# Mutating a minibinder against an Hpt domain-containing protein from Flammeovirgaceae

Target sequence: MAISTYPMDFSFTDTLFEGDKEGYIDFLSISIDEFESDFPKLKVALEDKDSDLFSAVKHKFSTRLHTFNLDTLERFMADVGANYKEDVNSVDPTMAWAELERHLRNILDTLNEKLSEIKNN

Starting binder sequence: SIEEYKEAVEELLEQLKNAPDLKEAIRIFRAYLQLMDYIYEAIENNDDDDDEEEIEEFREFLLYMVLEFFDIAYEYYKQ

The two are predicted to dock like this:
Amino acid sequence: MAISTYPMDFSFTDTLFEGDKEGYIDFLSISIDEFESDFPKLKVALEDKDSDLFSAVKHKFSTRLHTFNLDTLERFMADVGANYKEDVNSVDPTMAWAELERHLRNILDTLNEKLSEIKNN
Amino acid sequence: SIEEYKEAVEELLEQLKNAPDLKEAIRIFRAYLQLMDYIYEAIENNDDDDDEEEIEEFREFLLYMVLEFFDIAYEYYKQ
Repeated sequence: MAISTYPMDFSFTDTLFEGDKEGYIDFLSISIDEFESDFPKLKVALEDKDSDLFSAVKHKFSTRLHTFNLDTLERFMADVGANYKEDVNSVDPTMAWAELERHLRNILDTLNEKLSEIKNN
Repeated sequence: SIEEYKEAVEELLEQLKNAPDLKEAIRIFRAYLQLMDYIYEAIENNDDDDDEEEIEEFREFLLYMVLEFFDIAYEYYKQ
């Protein structure tokens, strides 16, 4: 039984990869890589006051967040993005990134935990 | 060849975009996973390929295409 309290939902991916353990491992592995390599571009966007980069990264991850029912993170990113588009100085980049990084760490931990579960079956 | 493999991948992607429902979209997605495994095995067994950089780029292409296929299949699930 998974003991993670972070609210990632694997119901669609469990359905999609039913009977295909290797495909699921591949999917989880590249999802982890994508979050590790691309999600922190939000930090760069915040530090550089680059609203276009923030919006592009947010858009790229939209389907991923929907896939795992990460509604709280999605709403936070939408709020930051909207404020940032209106006035880049309306967003405290340190505070915004601290919240985004907390979500990223939980997502990576949860994905790695799921990956280990799949590999051990 | 890489070009023939790319054509096969593109054909499956087009089929996925035109799938009539979620059941068919899942079938096509799983077909891509099988194709990817086949291609990986075929590339691994080809000892005469001297262009290792092109092969590595193609392996990455195939892996990241899993995400492209997934995203399209997911749109059917959300409906």

Every structure and every change in binding described here comes from computation, not experiment.

## Asp71Ser + Ala73Glu

The first candidate carries Asp71Ser + Ala73Glu in the binder's third helix, and predicted affinity falls. The mutations remove one negative charge and add another two residues along. Neither this candidate nor the starting design can be placed reliably on the target, so contacts cannot explain the difference. The starting design remains the incumbent.

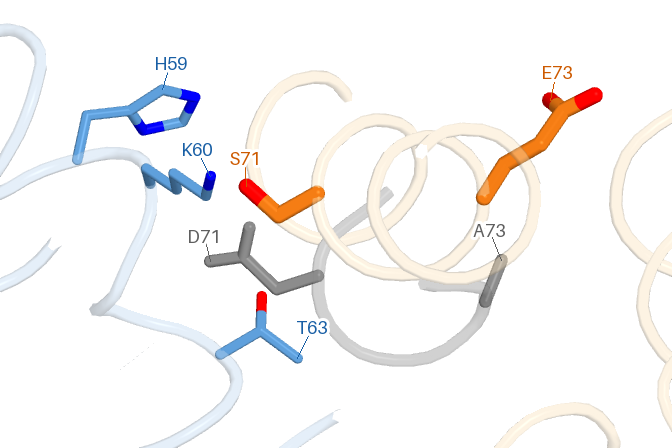
Asp71Ser + Ala73Glu near target His59, Lys60 and Thr63, with the old binder laid onto the new pose, old side chains in gray, new ones in orange and target residues in blue. Dashes in these pictures mark polar contacts in a single prediction; the text follows the consensus of the predictions, so the two can differ.

## Leu67Asn

Leu67Asn, also in helix 3, has a positive predicted effect. The binder now adopts a well-defined pose, with its Asn67 resting against target Thr63. A small polar amide may suit the neighborhood of a threonine hydroxyl better than leucine does, although there is no dependable earlier pose for comparison. This candidate becomes the incumbent.

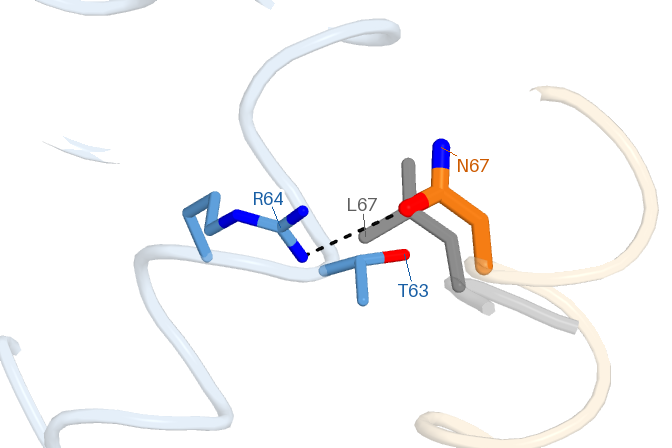
Leu67Asn beside target Thr63 and Arg64, with the old binder superimposed on the new pose.

## Arg30Gln + Leu33Phe + Asp50Gly + Asp71Gly

With Arg30Gln + Leu33Phe + Asp50Gly + Asp71Gly, predicted affinity falls. In the incumbent's helix 2, Arg30 hydrogen-bonds to the backbone of target Thr15 and Leu16 and forms a salt bridge with target Glu18, while Leu33 lies against target Phe17. Binder Asp71 hydrogen-bonds to target Thr63, and the binder's loop residue Asp50 has no lasting contact.

The candidate's pose is uncertain. Neutral glutamine cannot form a salt bridge, which is one plausible cost, but any of the four mutations could contribute. None is kept.

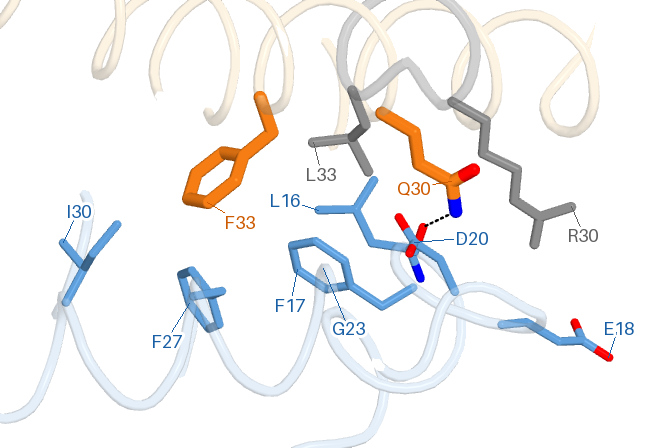
Arg30Gln + Leu33Phe among target residues including Leu16, Phe17, Glu18 and Phe27.

## Ile26Val + Arg30Lys

The predicted effect of Ile26Val + Arg30Lys, both in helix 2, is negative. Binder Ile26 only grazes target Thr15 in the incumbent, whereas binder Arg30 engages both the target backbone and Glu18. The candidate has no reliable placement. Lysine preserves the charge but lacks the broad guanidinium group with which arginine reaches several acceptors. That may be the cost, though the shorter valine cannot be excluded. The incumbent stands.

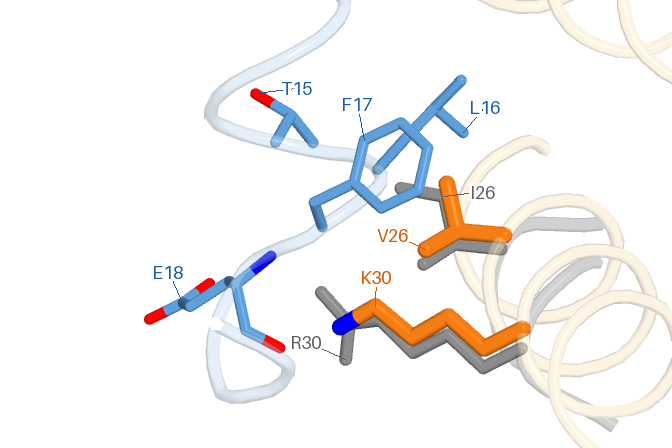
Ile26Val + Arg30Lys near target Thr15, Leu16, Phe17 and Glu18, with the candidate laid onto the earlier design's pose.

## Met36Val + Ile39Val + Leu63Ser + Tyr74Phe

Predicted affinity falls when Met36Val + Ile39Val + Leu63Ser + Tyr74Phe are made across helices 2 and 3. Of these binder residues, only Tyr74 consistently touches the target in the incumbent, at Phe12 and His66. Phenylalanine keeps its ring and drops its hydroxyl. The other mutations shrink hydrophobic side chains and might loosen the binder's own fold. The resulting pose is too uncertain to distinguish these explanations, and the candidate is set aside.

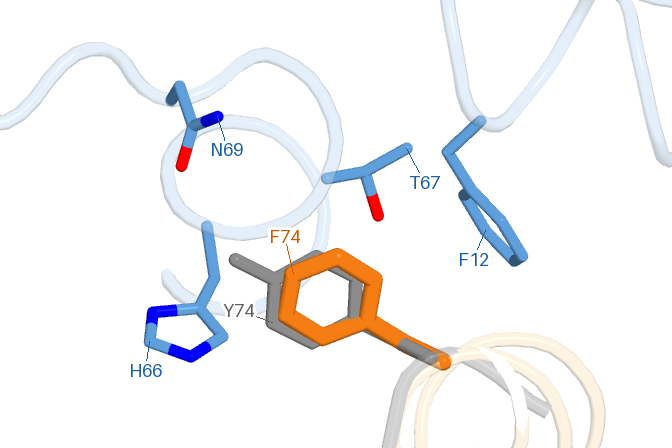
Tyr74Phe with target Phe12, His66, Thr67 and Asn69.

## Asn67Val + Tyr77Arg

Asn67Val + Tyr77Arg, in helix 3, has a negative predicted effect. The incumbent's Tyr77 lies across target Ser11, Phe12 and Thr15 and hydrogen-bonds to that serine, while its Asn67 meets target Thr63. The candidate, which lacks a settled pose, trades an aromatic ring for a flexible charged chain and makes position 67 hydrophobic again. Either change could be responsible, and neither is carried forward.

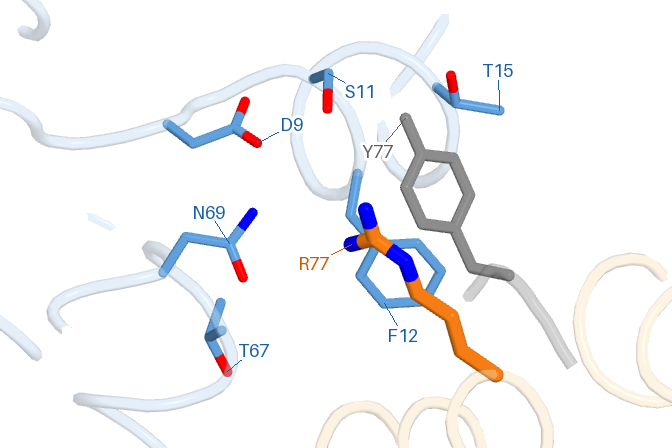
Tyr77Arg amid target residues including Asp9, Ser11, Phe12 and Thr15.

## Tyr77His

With Tyr77His alone, predicted affinity falls sharply. The binder can no longer be positioned with confidence. Histidine is aromatic, but it is smaller and more polar than tyrosine and probably covers target Ser11, Phe12 and Thr15 less well. The incumbent keeps its tyrosine.

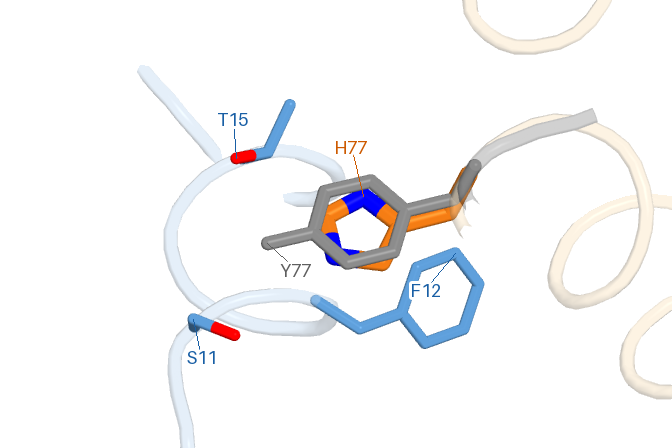
Tyr77His beside target Ser11, Phe12 and Thr15.

## Glu41Arg + Phe70Leu

With Glu41Arg + Phe70Leu, predicted affinity rises sharply. In helix 3, binder Phe70 contacts target Leu16, Phe17, Phe27 and Thr67; the leucine replacing it keeps Phe27 and otherwise meets target Phe12 and Thr63. Binder Phe29 now reaches target Phe17, while binder Arg30 gives up its hydrogen bond to the backbone of target Thr15.

The smaller leucine may let both helices settle more closely around the target's phenylalanines. Binder position 41, in helix 2, makes no persistent contact before or after, but its charge reversal could favor an acidic target surface, so the gain belongs to the pair. Both mutations enter the incumbent.

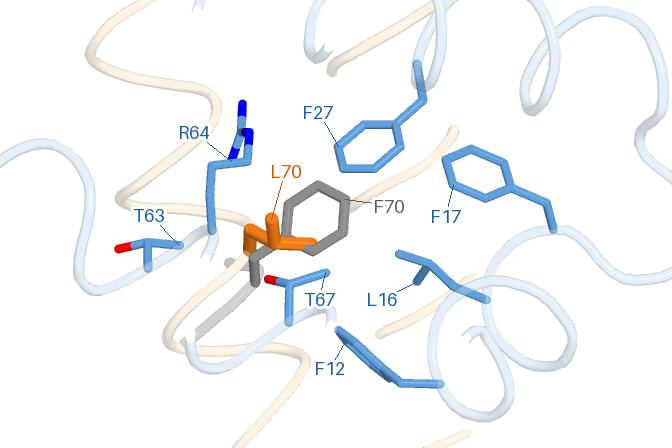
Phe70Leu among target residues including Phe12, Leu16, Phe17, Phe27 and Thr63.

## Asp37Val

The predicted effect of Asp37Val, in helix 2, is positive. The aspartate has no stable partner on the target, whereas valine sits against target Asp26. Removing a negative charge near another probably relieves repulsion. Elsewhere, binder Arg30 gains a salt bridge with target Asp20, and binder Leu33 extends to target Gly23 and Phe27. Binder Tyr77 loses its hydrogen bond to target Ser11, which suggests that this bond is dispensable. Val37 is carried forward.

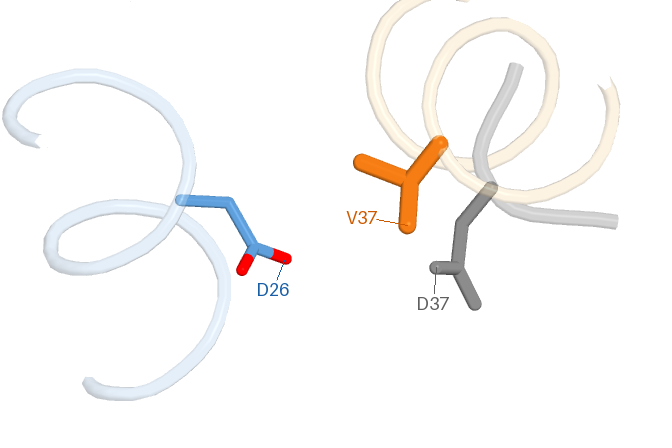
Asp37Val next to target Asp26.

## Arg30Lys + Leu63Gln

Arg30Lys + Leu63Gln has a strongly negative predicted effect. Lysine preserves arginine's contact with target Phe17, the salt bridge with Asp20 and the hydrogen bond to the Glu18 backbone, but misses the backbone of target Leu16. In helix 3, Gln63 still touches target Glu34 and adds a hydrogen bond to target Lys60. Binder Leu33 parts from target Gly23.

The missing backbone bond may matter, but these modest shifts do not fully explain so large a loss. The incumbent is unchanged.

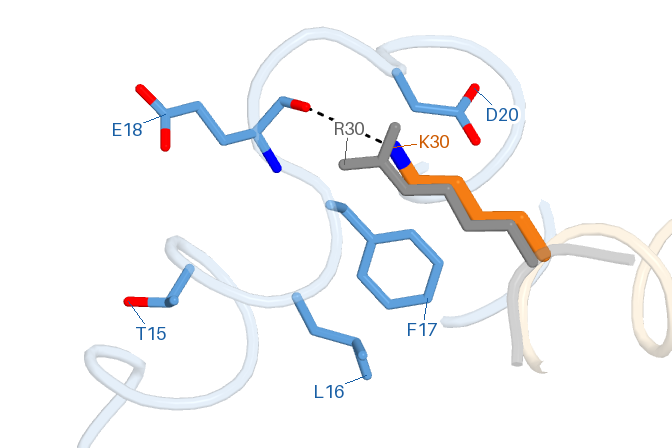
Arg30Lys with target Thr15, Leu16, Phe17, Glu18 and Asp20.

## Arg30Asn

Predicted affinity falls steeply with Arg30Asn, and no dependable pose remains. The incumbent's Arg30 reaches the place where a target helix runs into a loop, bonding to the backbone of Leu16 and Glu18 and pairing with Asp20. Exposed carbonyls at a helix end generally suit a long, positively charged donor. Asparagine is short and neutral, and presumably cannot span them. Arginine stays.

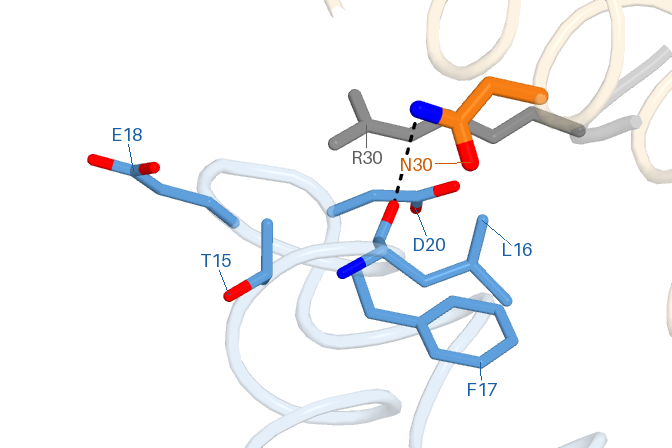
Arg30Asn near target Thr15, Leu16, Phe17, Glu18 and Asp20.

## Tyr77Val

For Tyr77Val, the predicted effect is strongly negative. The incumbent's tyrosine covers target Phe12 and Thr15, while the valine candidate has no clear binding position. Since the hydrogen bond to target Ser11 is already absent, the likely loss is the broad face of the ring. Valine's low helix propensity may add to the cost. The mutation is dropped.

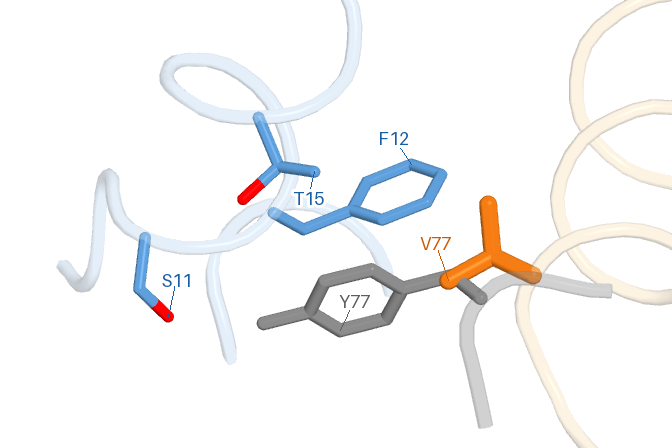
Tyr77Val with target Ser11, Phe12 and Thr15.

## Phe29Leu + Tyr77Ile

The next candidate combines Phe29Leu + Tyr77Ile, and predicted affinity falls by a wide margin. In the incumbent, Phe29 of helix 2 nestles against target Leu16, Phe17 and Phe27, and Tyr77 against target Phe12 and Thr15. With both rings replaced by aliphatic groups, the pose becomes unreliable. The result agrees with the other replacements of Tyr77, so it says little about Phe29Leu alone. Both rings are retained.

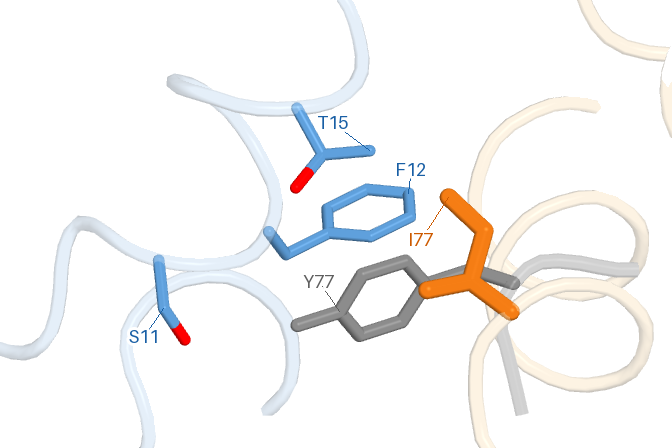
Tyr77Ile alongside target Ser11, Phe12 and Thr15.

## Tyr40Leu + Asp71Gly

Predicted affinity rises with Tyr40Leu + Asp71Gly. Binder Asp71 touches and hydrogen-bonds to target Thr63, which glycine merely brushes. Binder position 40, in helix 2, has no regular target contact in either form. Binder Leu70 gains target Thr67, and binder Tyr74 gains target His66 and Thr67. Meanwhile, binder Leu33, Met36 and Leu63 lose target Phe27, Ile30 and Glu34, respectively.

Removing the aspartate side chain may let this part of helix 3 lean closer. However, Asp71Gly also appears in an earlier, unfavorable combination and is never tested alone. The pair joins the incumbent.

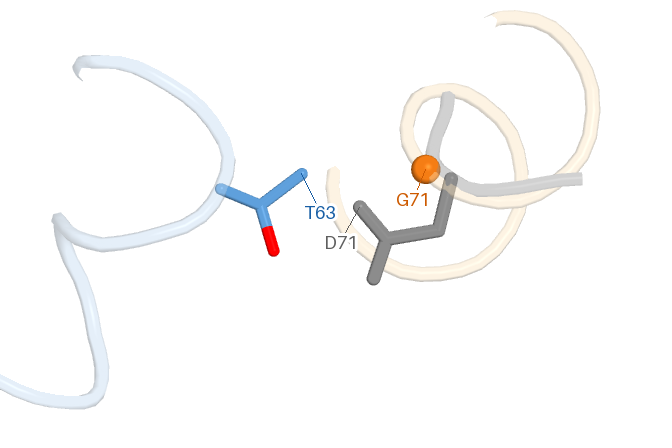
Asp71Gly beside target Thr63.

## Asp51Ser + Val66Ile

Asp51Ser + Val66Ile leaves predicted affinity essentially unchanged. Binder position 51 lies in a loop and holds no target contact with either side chain. In helix 3, Val66 skims target Phe27 and Arg64, and isoleucine adds only a glancing approach to target Ile30. Such light contacts fit a neutral result, and the incumbent stays.

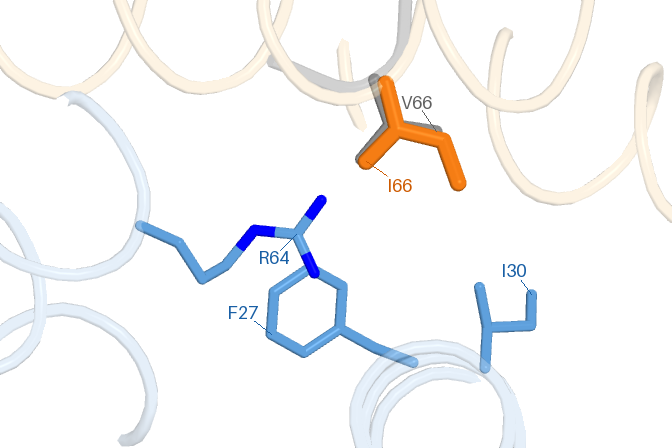
Val66Ile near target Phe27, Ile30 and Arg64.

## Leu33His + Leu63Ser + Val66Thr + Lys78Gln

Together, Leu33His + Leu63Ser + Val66Thr + Lys78Gln have a positive predicted effect. Where binder Leu33 meets target Phe17 and Gly23, histidine meets Phe17, Asp26 and Phe27, a mixed aromatic and acidic patch that may suit a polar ring. Binder Ser63 hydrogen-bonds to target Glu34, which the leucine only grazes. Further along helix 3, Thr66 lightly touches target Arg64, and position 78 remains without a stable contact.

Binder Met36, Leu70 and Ala73 gain target Ile30, Arg64 and Phe12, respectively. Binder Phe29 loses target Phe27, and binder Arg30 loses its salt bridge with target Asp20. No single mutation can be credited, and all four are kept.

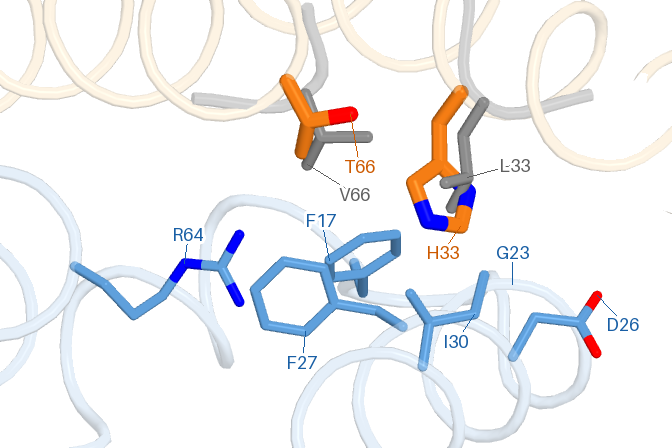
Leu33His + Val66Thr among target Phe17, Gly23, Asp26, Phe27, Ile30 and Arg64.

## The final design

This last candidate is the best overall, with a confidently modelled interface and a predicted affinity far above that of the start. It carries Leu33His + Asp37Val + Tyr40Leu + Glu41Arg + Leu63Ser + Val66Thr + Leu67Asn + Phe70Leu + Asp71Gly + Lys78Gln.

Final binder sequence: SIEEYKEAVEELLEQLKNAPDLKEAIRIFRAYHQLMVYILRAIENNDDDDDEEEIEEFREFLSYMTNEFLGIAYEYYQQ

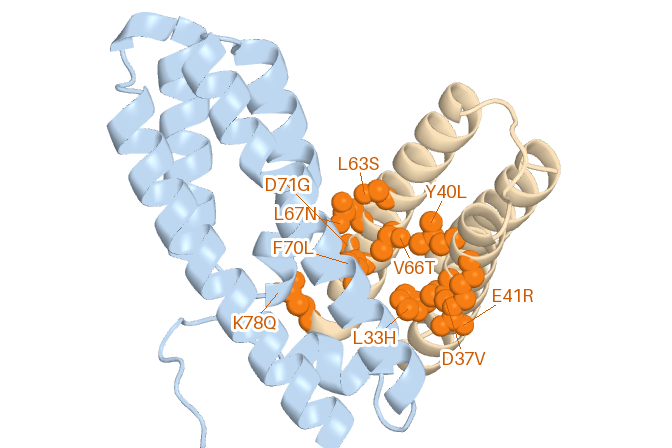
The whole final complex, with the target in pale blue, the binder in pale orange and side chains that differ from the start as orange spheres.

## What this target wants from a binder

The predictions favor two helices that cover the target's hydrophobic patch of Phe12, Leu16, Phe17 and Phe27. Binder Phe29, Leu70, Tyr74 and Tyr77 supply much of that cover. Single mutations support a large aromatic ring at position 77 and a long, positively charged donor, arginine, at position 30, where it bonds to the backbone of target Leu16 and Glu18.

Around this center, they favor a small polar amide at binder position 67, which in the final model hydrogen-bonds to target Arg64 and the Lys60 backbone, and an uncharged residue at position 37, facing target Asp26. Other preferences on the binder rest only on combined mutations: leucine over phenylalanine at 70, histidine at 33, glycine at 71, serine at 63 for target Glu34, and arginine at 41, which ultimately pairs with target Asp26.

The predictions argue against placing an acid opposite target Asp26, replacing binder Tyr77 with a smaller or nonaromatic residue, and shortening binder Arg30. Even lysine at position 30 appears only in candidates whose predicted affinity falls, which suggests that charge alone is not enough there.